Designing an antibody Fv against a DUF1659 protein

A surface that mixes nonpolar side chains with charged groups and exposed backbone poses a chemical trade-off. Burying the nonpolar parts is favorable, but polar groups that lose their water need new partners. Our target, a DUF1659 domain-containing protein from Bacillota, presents such a surface across helices, strands and loops. All structures and binding outcomes here are computed predictions, and none comes from measurement.

The target sequence: MAVTATPSDSRLQMKFQTGFDENGNPVVKTKTLNGVKSAAGNQDLYDIAQGLAGLQVHNLVTIRRIDEVELTESI

The starting Fv: VH: EVHLVESGGGLVQPGRSLRLSCAASGFSSSPSLYHWVRQAPGKGLEWVSDIYTGLDITGYADSVKGRFTVSRDNAKNSLYLQMNSLRGEDTAIYYCAKTQLGNQNGYHFEKDVWGQGTTVTVSS VL: DIQMTQSPILLSASVGDRVTITCRASQSIFYALNWYQQRTNGSPRLLIYAASRLQSGVPSRFSGSGSGTDFTLTINSLQPDDEADYYCQQSDDLEYRTFGAGTRLEIK

A model of the two together, with the target as the first chain:
């Protein structure tokens, strides 16, 4: 019995520093692009994240790719 | 230099479908953001849809969600807007636009390019 | 949804004047604000992005300012070719990029 792994769409998660709170701690805003094709290249995701950061004049703190797969029994 | 040319507009009856095309010259391999924006006669600009090339991530305005689909053909360097179940309120000039995203060293050179538009009229 | 409120709806001014157009967002969009120009029978043209950054090829008499919820487009030394409709657009919401209703600038 074999198991098939079927990729779902991925997500591009970006964390932007938008300022500081009253105690001087960084304030971070998370923005996520859903519906990324699982075959999308990491360089393209990185370039898009950097481009979006420039449009919003924010420091980009982290860039993450989140992948999801469904495991099913092969027939 | 990037140029965008829209085509496929015309007169159609309500409930029918129409496919708009946006041909891009001067194609770049860099990720870009393409937009469909419409303008009803005598009205302002309304964002319709966008697509992040390279990722095929799409977004839609609520007014068209479920009826319109944006897609890309990299081989033909073209964008498409498939418009199904057309309504009278979809009557507008449809523009295709491109926003060039920046480079890796944090400098951005925004290059905003718009086509001339193609007219869609939905009338009985 | 982020709503964008533009004012005035109609602005009339003379060549050489300094004019301002305002745009208010229903929530903070930080600096994610664009300004577009559309002349009669023309396609839209980006003037300002990221609230204050001038697009290449746009005359320096155009400037943008503001952050958060309140933004201003300023045109110094108004020229005849500046007669157009002007739109703000927020780009903070990556899935829904809203335009303002527009401001018509008429040259006397």
């Amino acid at each position: 019995m074999a198991v098939t792994a079927t990729p779902s769409d991925s997500r591009l998660q970006m964390k932007f520093q938008t300022g500081f709170d009253e105690n001087g701690n960084p304030v971070v805003k998370t923005k996520t692009l859903n519906g990324v094709k699982s075959a999308a290249g990491n360089q393209d995701l990185y370039d898009i994240a950097q481009g979006l950061a420039g449009l919003q004049v924010h420091n980009l703190v982290t860039i993450r790719r989140i992948d999801e797969v469904e495991l099913t029994e092969s027939i | 230099e990037v140029h965008l040319v829209e085509s496929g507009g015309g007169l159609v009856q309500p409930g029918r479908s129409l496919r708009l095309s946006c041909a891009a010259s001067g194609f770049s391999s860099s990720p870009s953001l393409y937009h469909w924006v419409r303008q009803a006669p005598g009205k302002g600009l309304e964002w319709v849809s966008d697509i992040y090339t390279g990722l095929d991530i799409t977004g839609y305005a609520d007014s068209v969600k479920g009826r319109f689909t944006v897609s890309r053909d990299n081989a033909k360097n073209s964008l498409y807007l498939q418009m199904n179940s057309l309504r009278g309120e979809d009557t507008a000039i449809y523009y295709c636009a491109k926003t060039q995203l920046g480079n890796q060293n944090g400098y951005h050179f925004e290059k905003d390019v718009w086509g001339q538009g193609t007219t869609v009229t939905v009338s009985s | 949804d982020i709503q964008m409120t533009q004012s005035p709806i109609l602005l009339s001014a003379s060549v050489g004047d300094r004019v301002t157009i305002t745009c208010r967002a229903s929530q903070s969009i930080f600096y994610a604000l664009n300004w577009y120009q559309q002349r009669t029978n023309g396609s839209p043209r980006l003037l300002i992005y990221a609230a204050s950054r001038l697009q290449s090829g746009v005359p320096s008499r155009f400037s943008g300012s503001g952050s958060g919820t309140d933004f201003t487009l300023t045109i110094n030394s108004l020229q005849p070719d500046d007669e157009a409709d002007y739109y703000c657009q927020q780009s903070d919401d990556l899935e829904y990029r809203t335009f303002g209703a527009g401001t018509r600038l008429e040259i006397k």

Numbering runs sequentially along each chain and follows no antibody scheme. Each variant is built from, and compared with, the best design so far, called the reference. The first reference is the starting Fv, which has no reliably predicted position on the target.

In this binder, heavy-chain G54W is predicted to leave binding about the same. Neither glycine nor tryptophan at this CDR-H2 position yields a dependable pose, so there are no contacts to interpret. The starting design remains the reference.

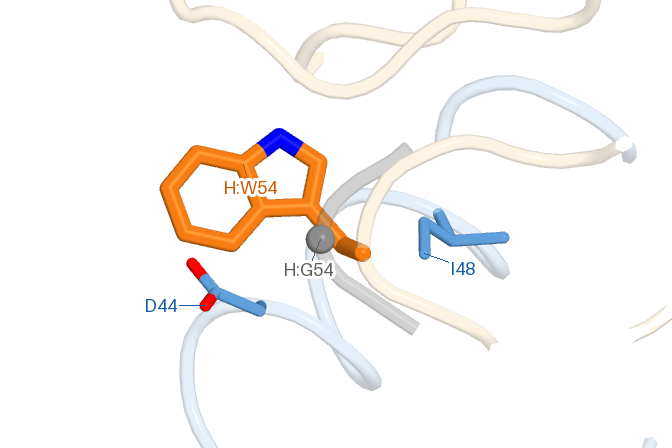
Heavy-chain G54W near target D44 and I48, with the old side chain gray, the new one orange and target residues blue. In every panel, a dashed line is a polar contact in that particular model; the description keeps to bonds found in a majority of the models.

Light-chain E95Q renders the binder far stickier toward the target in the prediction. A defined pose appears, in which this CDR-L3 glutamine lies against target L33 and N34 and hydrogen-bonds to the N34 backbone. Glutamine has the reach of glutamate, but it is neutral and can donate a hydrogen bond, which probably makes it easier to bury here. This variant becomes the reference.

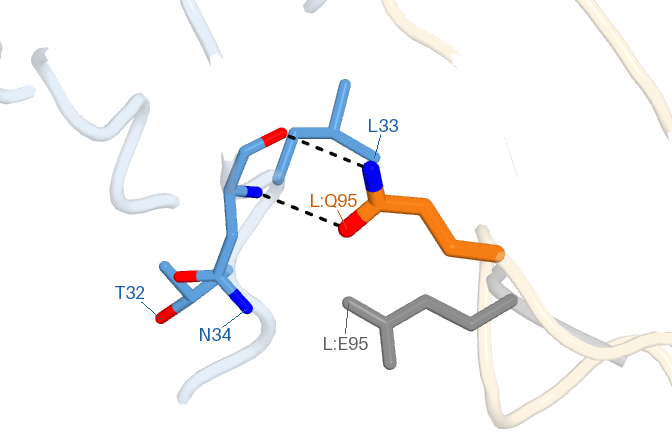
Light-chain E95Q beside target T32, L33 and N34.

The computed binding call for heavy-chain Q104K is essentially no change. In CDR-H3, glutamine grazes target Q50, while lysine rests against it more fully. The closer contact brings no evident benefit, and the reference stands.

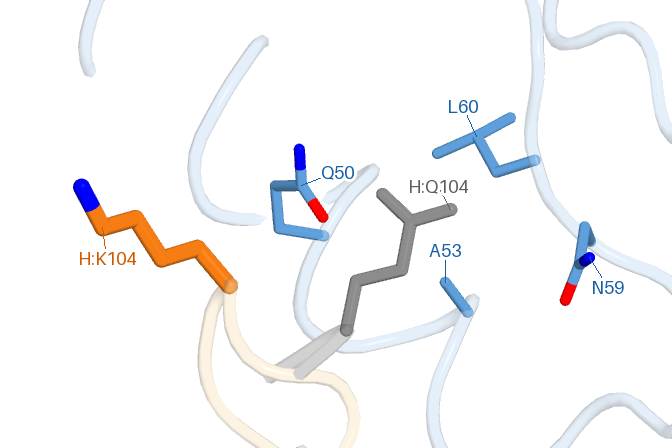
Heavy-chain Q104K with target Q50, A53, N59 and L60.

With light-chain Q95D, the binder is expected to bind far less avidly. The pose becomes uncertain, along with the contacts to target L33 and N34. Both acidic residues fare poorly here, which suggests that a carboxylate cannot replace the amide against the target backbone. Glutamine stays.

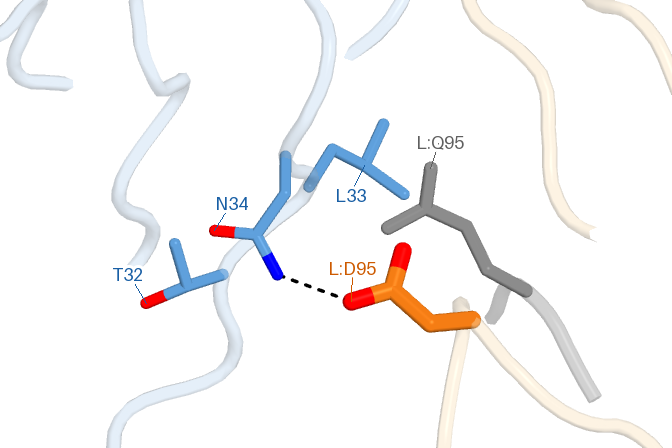
Light-chain Q95D beside target T32, L33 and N34.

When you put light-chain A50M into the binder, predicted affinity holds. Alanine in CDR-L2 only brushes target L55 and V57, whereas methionine settles against L55, Q56 and V57. More contact need not mean a better design, perhaps because immobilizing a flexible side chain has its own cost. The mutation is not kept.

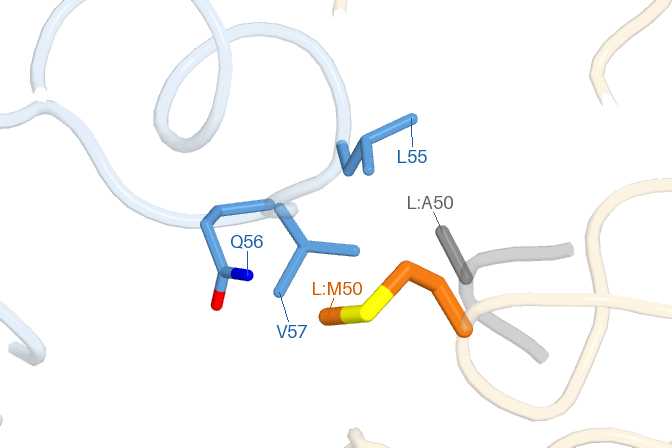
Light-chain A50M with target L55, Q56 and V57.

In this binder, light-chain Y31N does not appreciably alter modelled binding. The CDR-L1 tyrosine covers target V57 and H58, and asparagine retains only V57. Meanwhile, heavy-chain L101 and light-chain Y49 gain contact with target L55, which may offset the loss. The reference is unchanged.

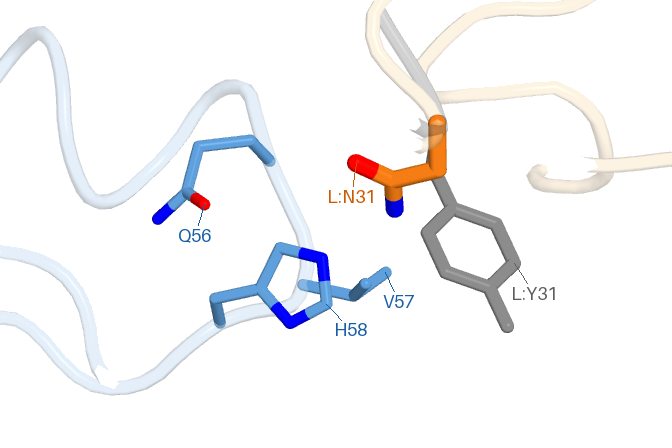
Light-chain Y31N with target Q56, V57 and H58.

Heavy-chain Y52S is predicted to render the binder far less sticky. The CDR-H2 tyrosine sits on a nonpolar cluster formed by target L33, I48 and L52, and with serine no reliable pose remains. A small polar side chain presumably cannot cover this cluster. Tyrosine is retained.

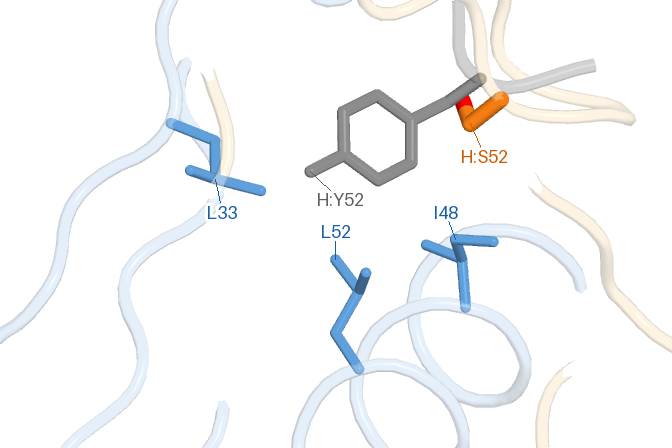
Heavy-chain Y52S with target L33, I48 and L52.

The computed call for heavy-chain L101H is a large loss of binding. This CDR-H3 leucine lies over target G51, where the lack of a side chain allows a close approach to the helix. With histidine, the binder can no longer be placed with confidence, possibly because a polar, rigid ring suits that close fit poorly. Leucine stays.

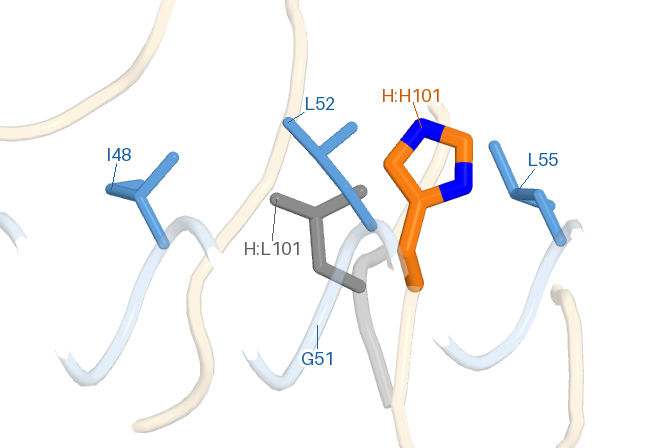
Heavy-chain L101H with target I48, G51, L52 and L55.

With light-chain F30G, the binder is expected to bind less avidly. The CDR-L1 phenylalanine contacts target T18, K29 and H58, while glycine makes no consistent contact. Light-chain A50 and R53 gain packing against target V57, and the light-chain S91 backbone gains a hydrogen bond to target Q56. These apparently do not make up for the missing side chain, and the variant is set aside.

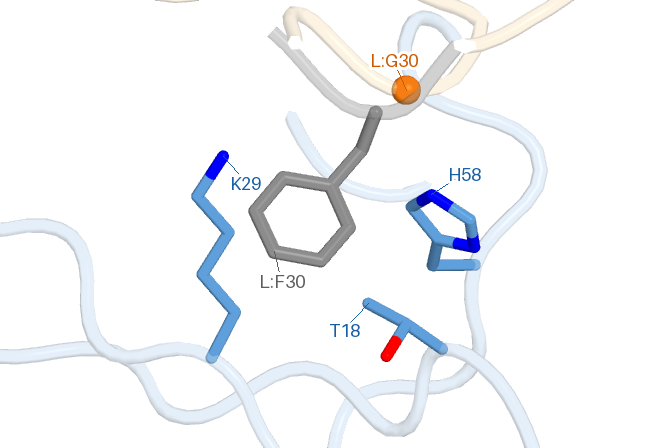
Light-chain F30G with target T18, K29 and H58.

When you put heavy-chain I57A into the binder, predicted affinity rises. This CDR-H2 position gives up target L33 but keeps V36. Nearby, heavy-chain L55 trades target A40 for V36 and forms a backbone-to-backbone hydrogen bond with target K37, while heavy-chain P31 gains target I48. A smaller side chain seems to let the loop seat more closely. This variant becomes the reference.

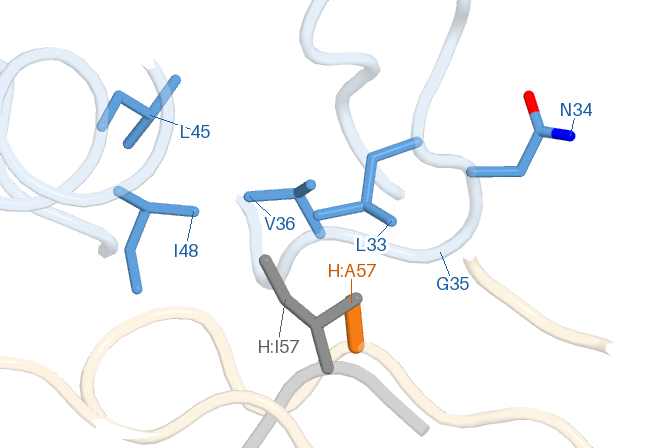
Heavy-chain I57A with target L33, N34, G35, V36, L45 and I48.

In this updated binder, heavy-chain Q104K again does not noticeably alter predicted binding. Glutamine now has no steady partner, and lysine only just reaches target Q50. The position looks peripheral, and the reference stands.

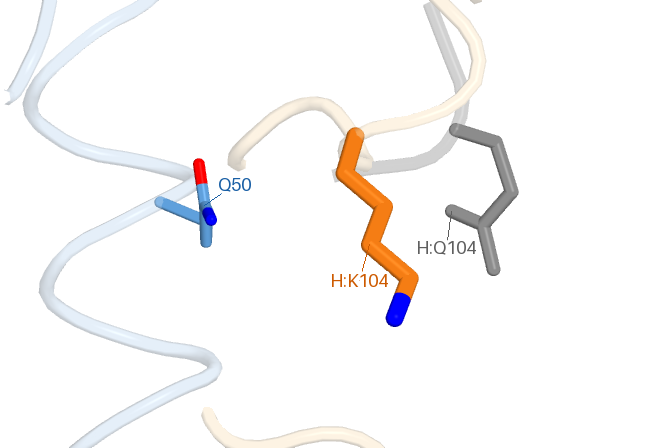
Heavy-chain Q104K near target Q50, with the old binder superimposed on the new pose.

Heavy-chain A57T renders the modelled binder less sticky. Threonine still meets target V36, but the backbone hydrogen bond between heavy-chain L55 and target K37 disappears. Heavy-chain F109 also leaves target L55, and the light-chain D92 backbone loses its hydrogen bond to target K31. Threonine, like isoleucine, branches at the beta carbon, and that bulk may hinder seating. Alanine stays.

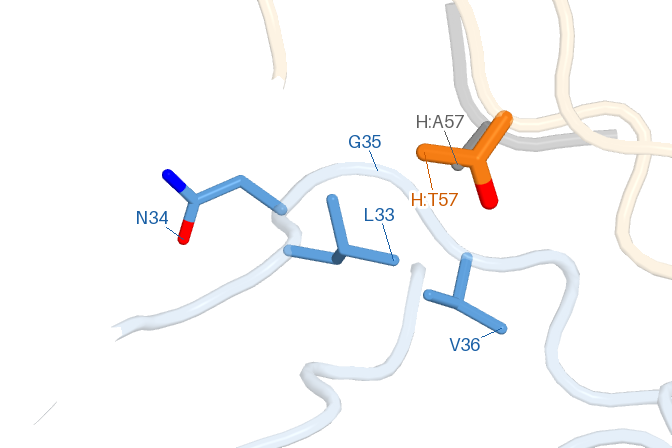
Heavy-chain A57T with target L33, N34, G35 and V36.

The predicted binding call for heavy-chain Y52W is a loss. Tryptophan covers target L33, I48 and L52 as tyrosine does, but heavy-chain L55 loses contact with target D44, and heavy-chain D56 loses its salt bridge to target K37. The larger ring may displace the rest of the loop. The mutation is dropped.

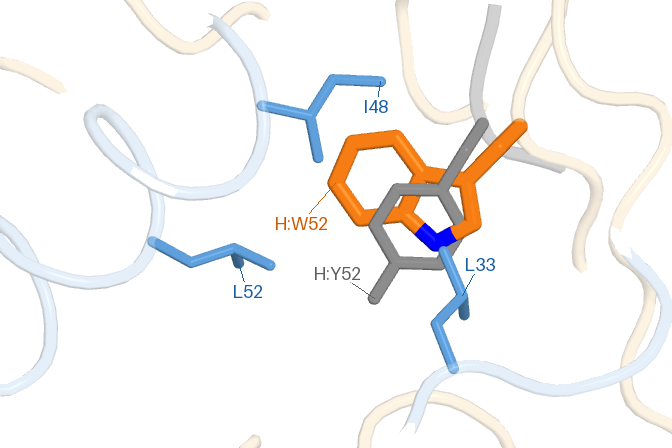
Heavy-chain Y52W with target L33, I48 and L52.

With heavy-chain Y52L, the binder is expected to bind less avidly. Leucine reaches the same cluster, heavy-chain T99 and H108 gain target L55, and heavy-chain G102 gains a backbone hydrogen bond with target G51. However, heavy-chain L55 loses target V36 and its backbone bond to target K37, and heavy-chain D56 no longer packs against that lysine. Contact appears to shift from CDR-H2 toward CDR-H3 at a net cost, so tyrosine remains.

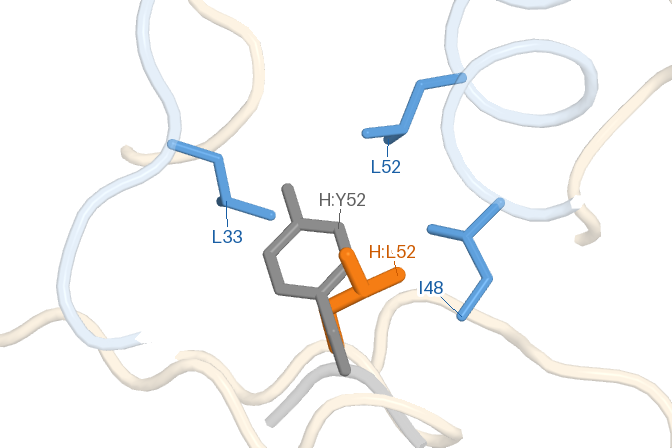
Heavy-chain Y52L with target L33, I48 and L52.

When you put heavy-chain T99L/Q104K and light-chain F30D into the binder together, predicted affinity rises. Light-chain D30 replaces the ring's packing against target T18 and K29 with a salt bridge to K29 and a hydrogen bond to target H58, although light-chain Y31 loses its contact with that histidine. In CDR-H3, L99 skims target L55 where threonine had no steady contact, and position 104 stays unengaged. The new charge pair is a plausible contributor, but this variant cannot assign credit to one mutation. The whole set enters the reference.

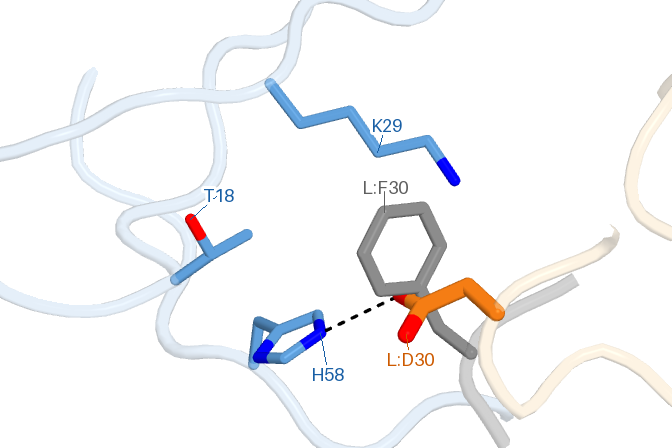
Light-chain F30D with target T18, K29 and H58.

In this binder, heavy-chain G54N/D56G/H108G leaves computed binding about the same. Where glycine only brushed target K37, A40 and D44, heavy-chain N54 packs against D44 and hydrogen-bonds to it. Heavy-chain G56 gives up the salt bridge to target K37, and position 108 in CDR-H3 has no steady contact either way. Heavy-chain A57 moves from target V36 to L33, which light-chain L94 releases. Gains and losses may cancel, and the reference stays.

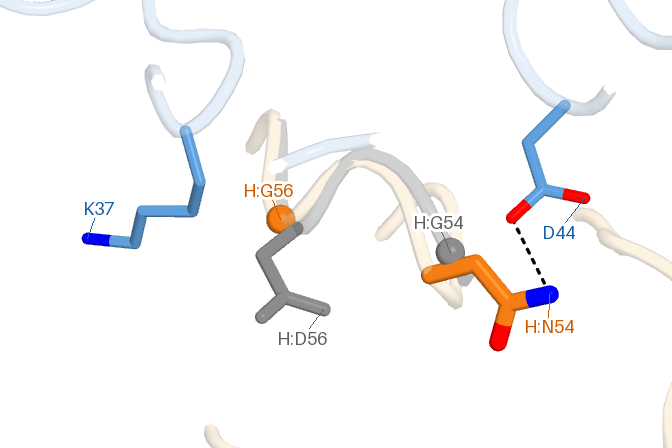
Heavy-chain G54N/D56G with target K37 and D44.

The best design overall carries heavy-chain I57A/T99L/Q104K and light-chain F30D/E95Q. It has a confidently modelled interface and is predicted to bind far better than the starting Fv.

Its sequence: VH: EVHLVESGGGLVQPGRSLRLSCAASGFSSSPSLYHWVRQAPGKGLEWVSDIYTGLDATGYADSVKGRFTVSRDNAKNSLYLQMNSLRGEDTAIYYCAKLQLGNKNGYHFEKDVWGQGTTVTVSS VL: DIQMTQSPILLSASVGDRVTITCRASQSIDYALNWYQQRTNGSPRLLIYAASRLQSGVPSRFSGSGSGTDFTLTINSLQPDDEADYYCQQSDDLQYRTFGAGTRLEIK

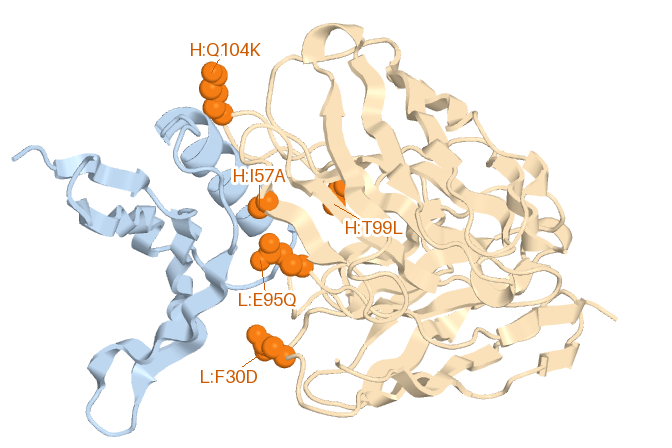
The final complex, with the target pale blue, the binder pale orange and side chains that differ from the start as orange spheres.

What does this target want from a binder? The predictions favor nonpolar cover for its hydrophobic patch: tyrosine at heavy-chain 52 over target L33, I48 and L52, and leucine at heavy-chain 101 over target I48 and G51. They favor a small alanine at heavy-chain 57, alongside the backbone hydrogen bond and salt bridge that heavy-chain L55 and D56 make with target K37.

Around that patch, they favor matched polar partners, above all a neutral glutamine at light-chain 95 against the backbone of target N34. In the best design, light-chain D30 and D92 also pair with target K29 and K31, though neither is tested alone. Extra contact at light-chain 50 or heavy-chain 104 offers little by itself. The predictions argue against an acid at light-chain 95, glycine at light-chain 30, histidine at heavy-chain 101, beta-branched residues at heavy-chain 57, and serine, leucine or tryptophan in place of heavy-chain Y52.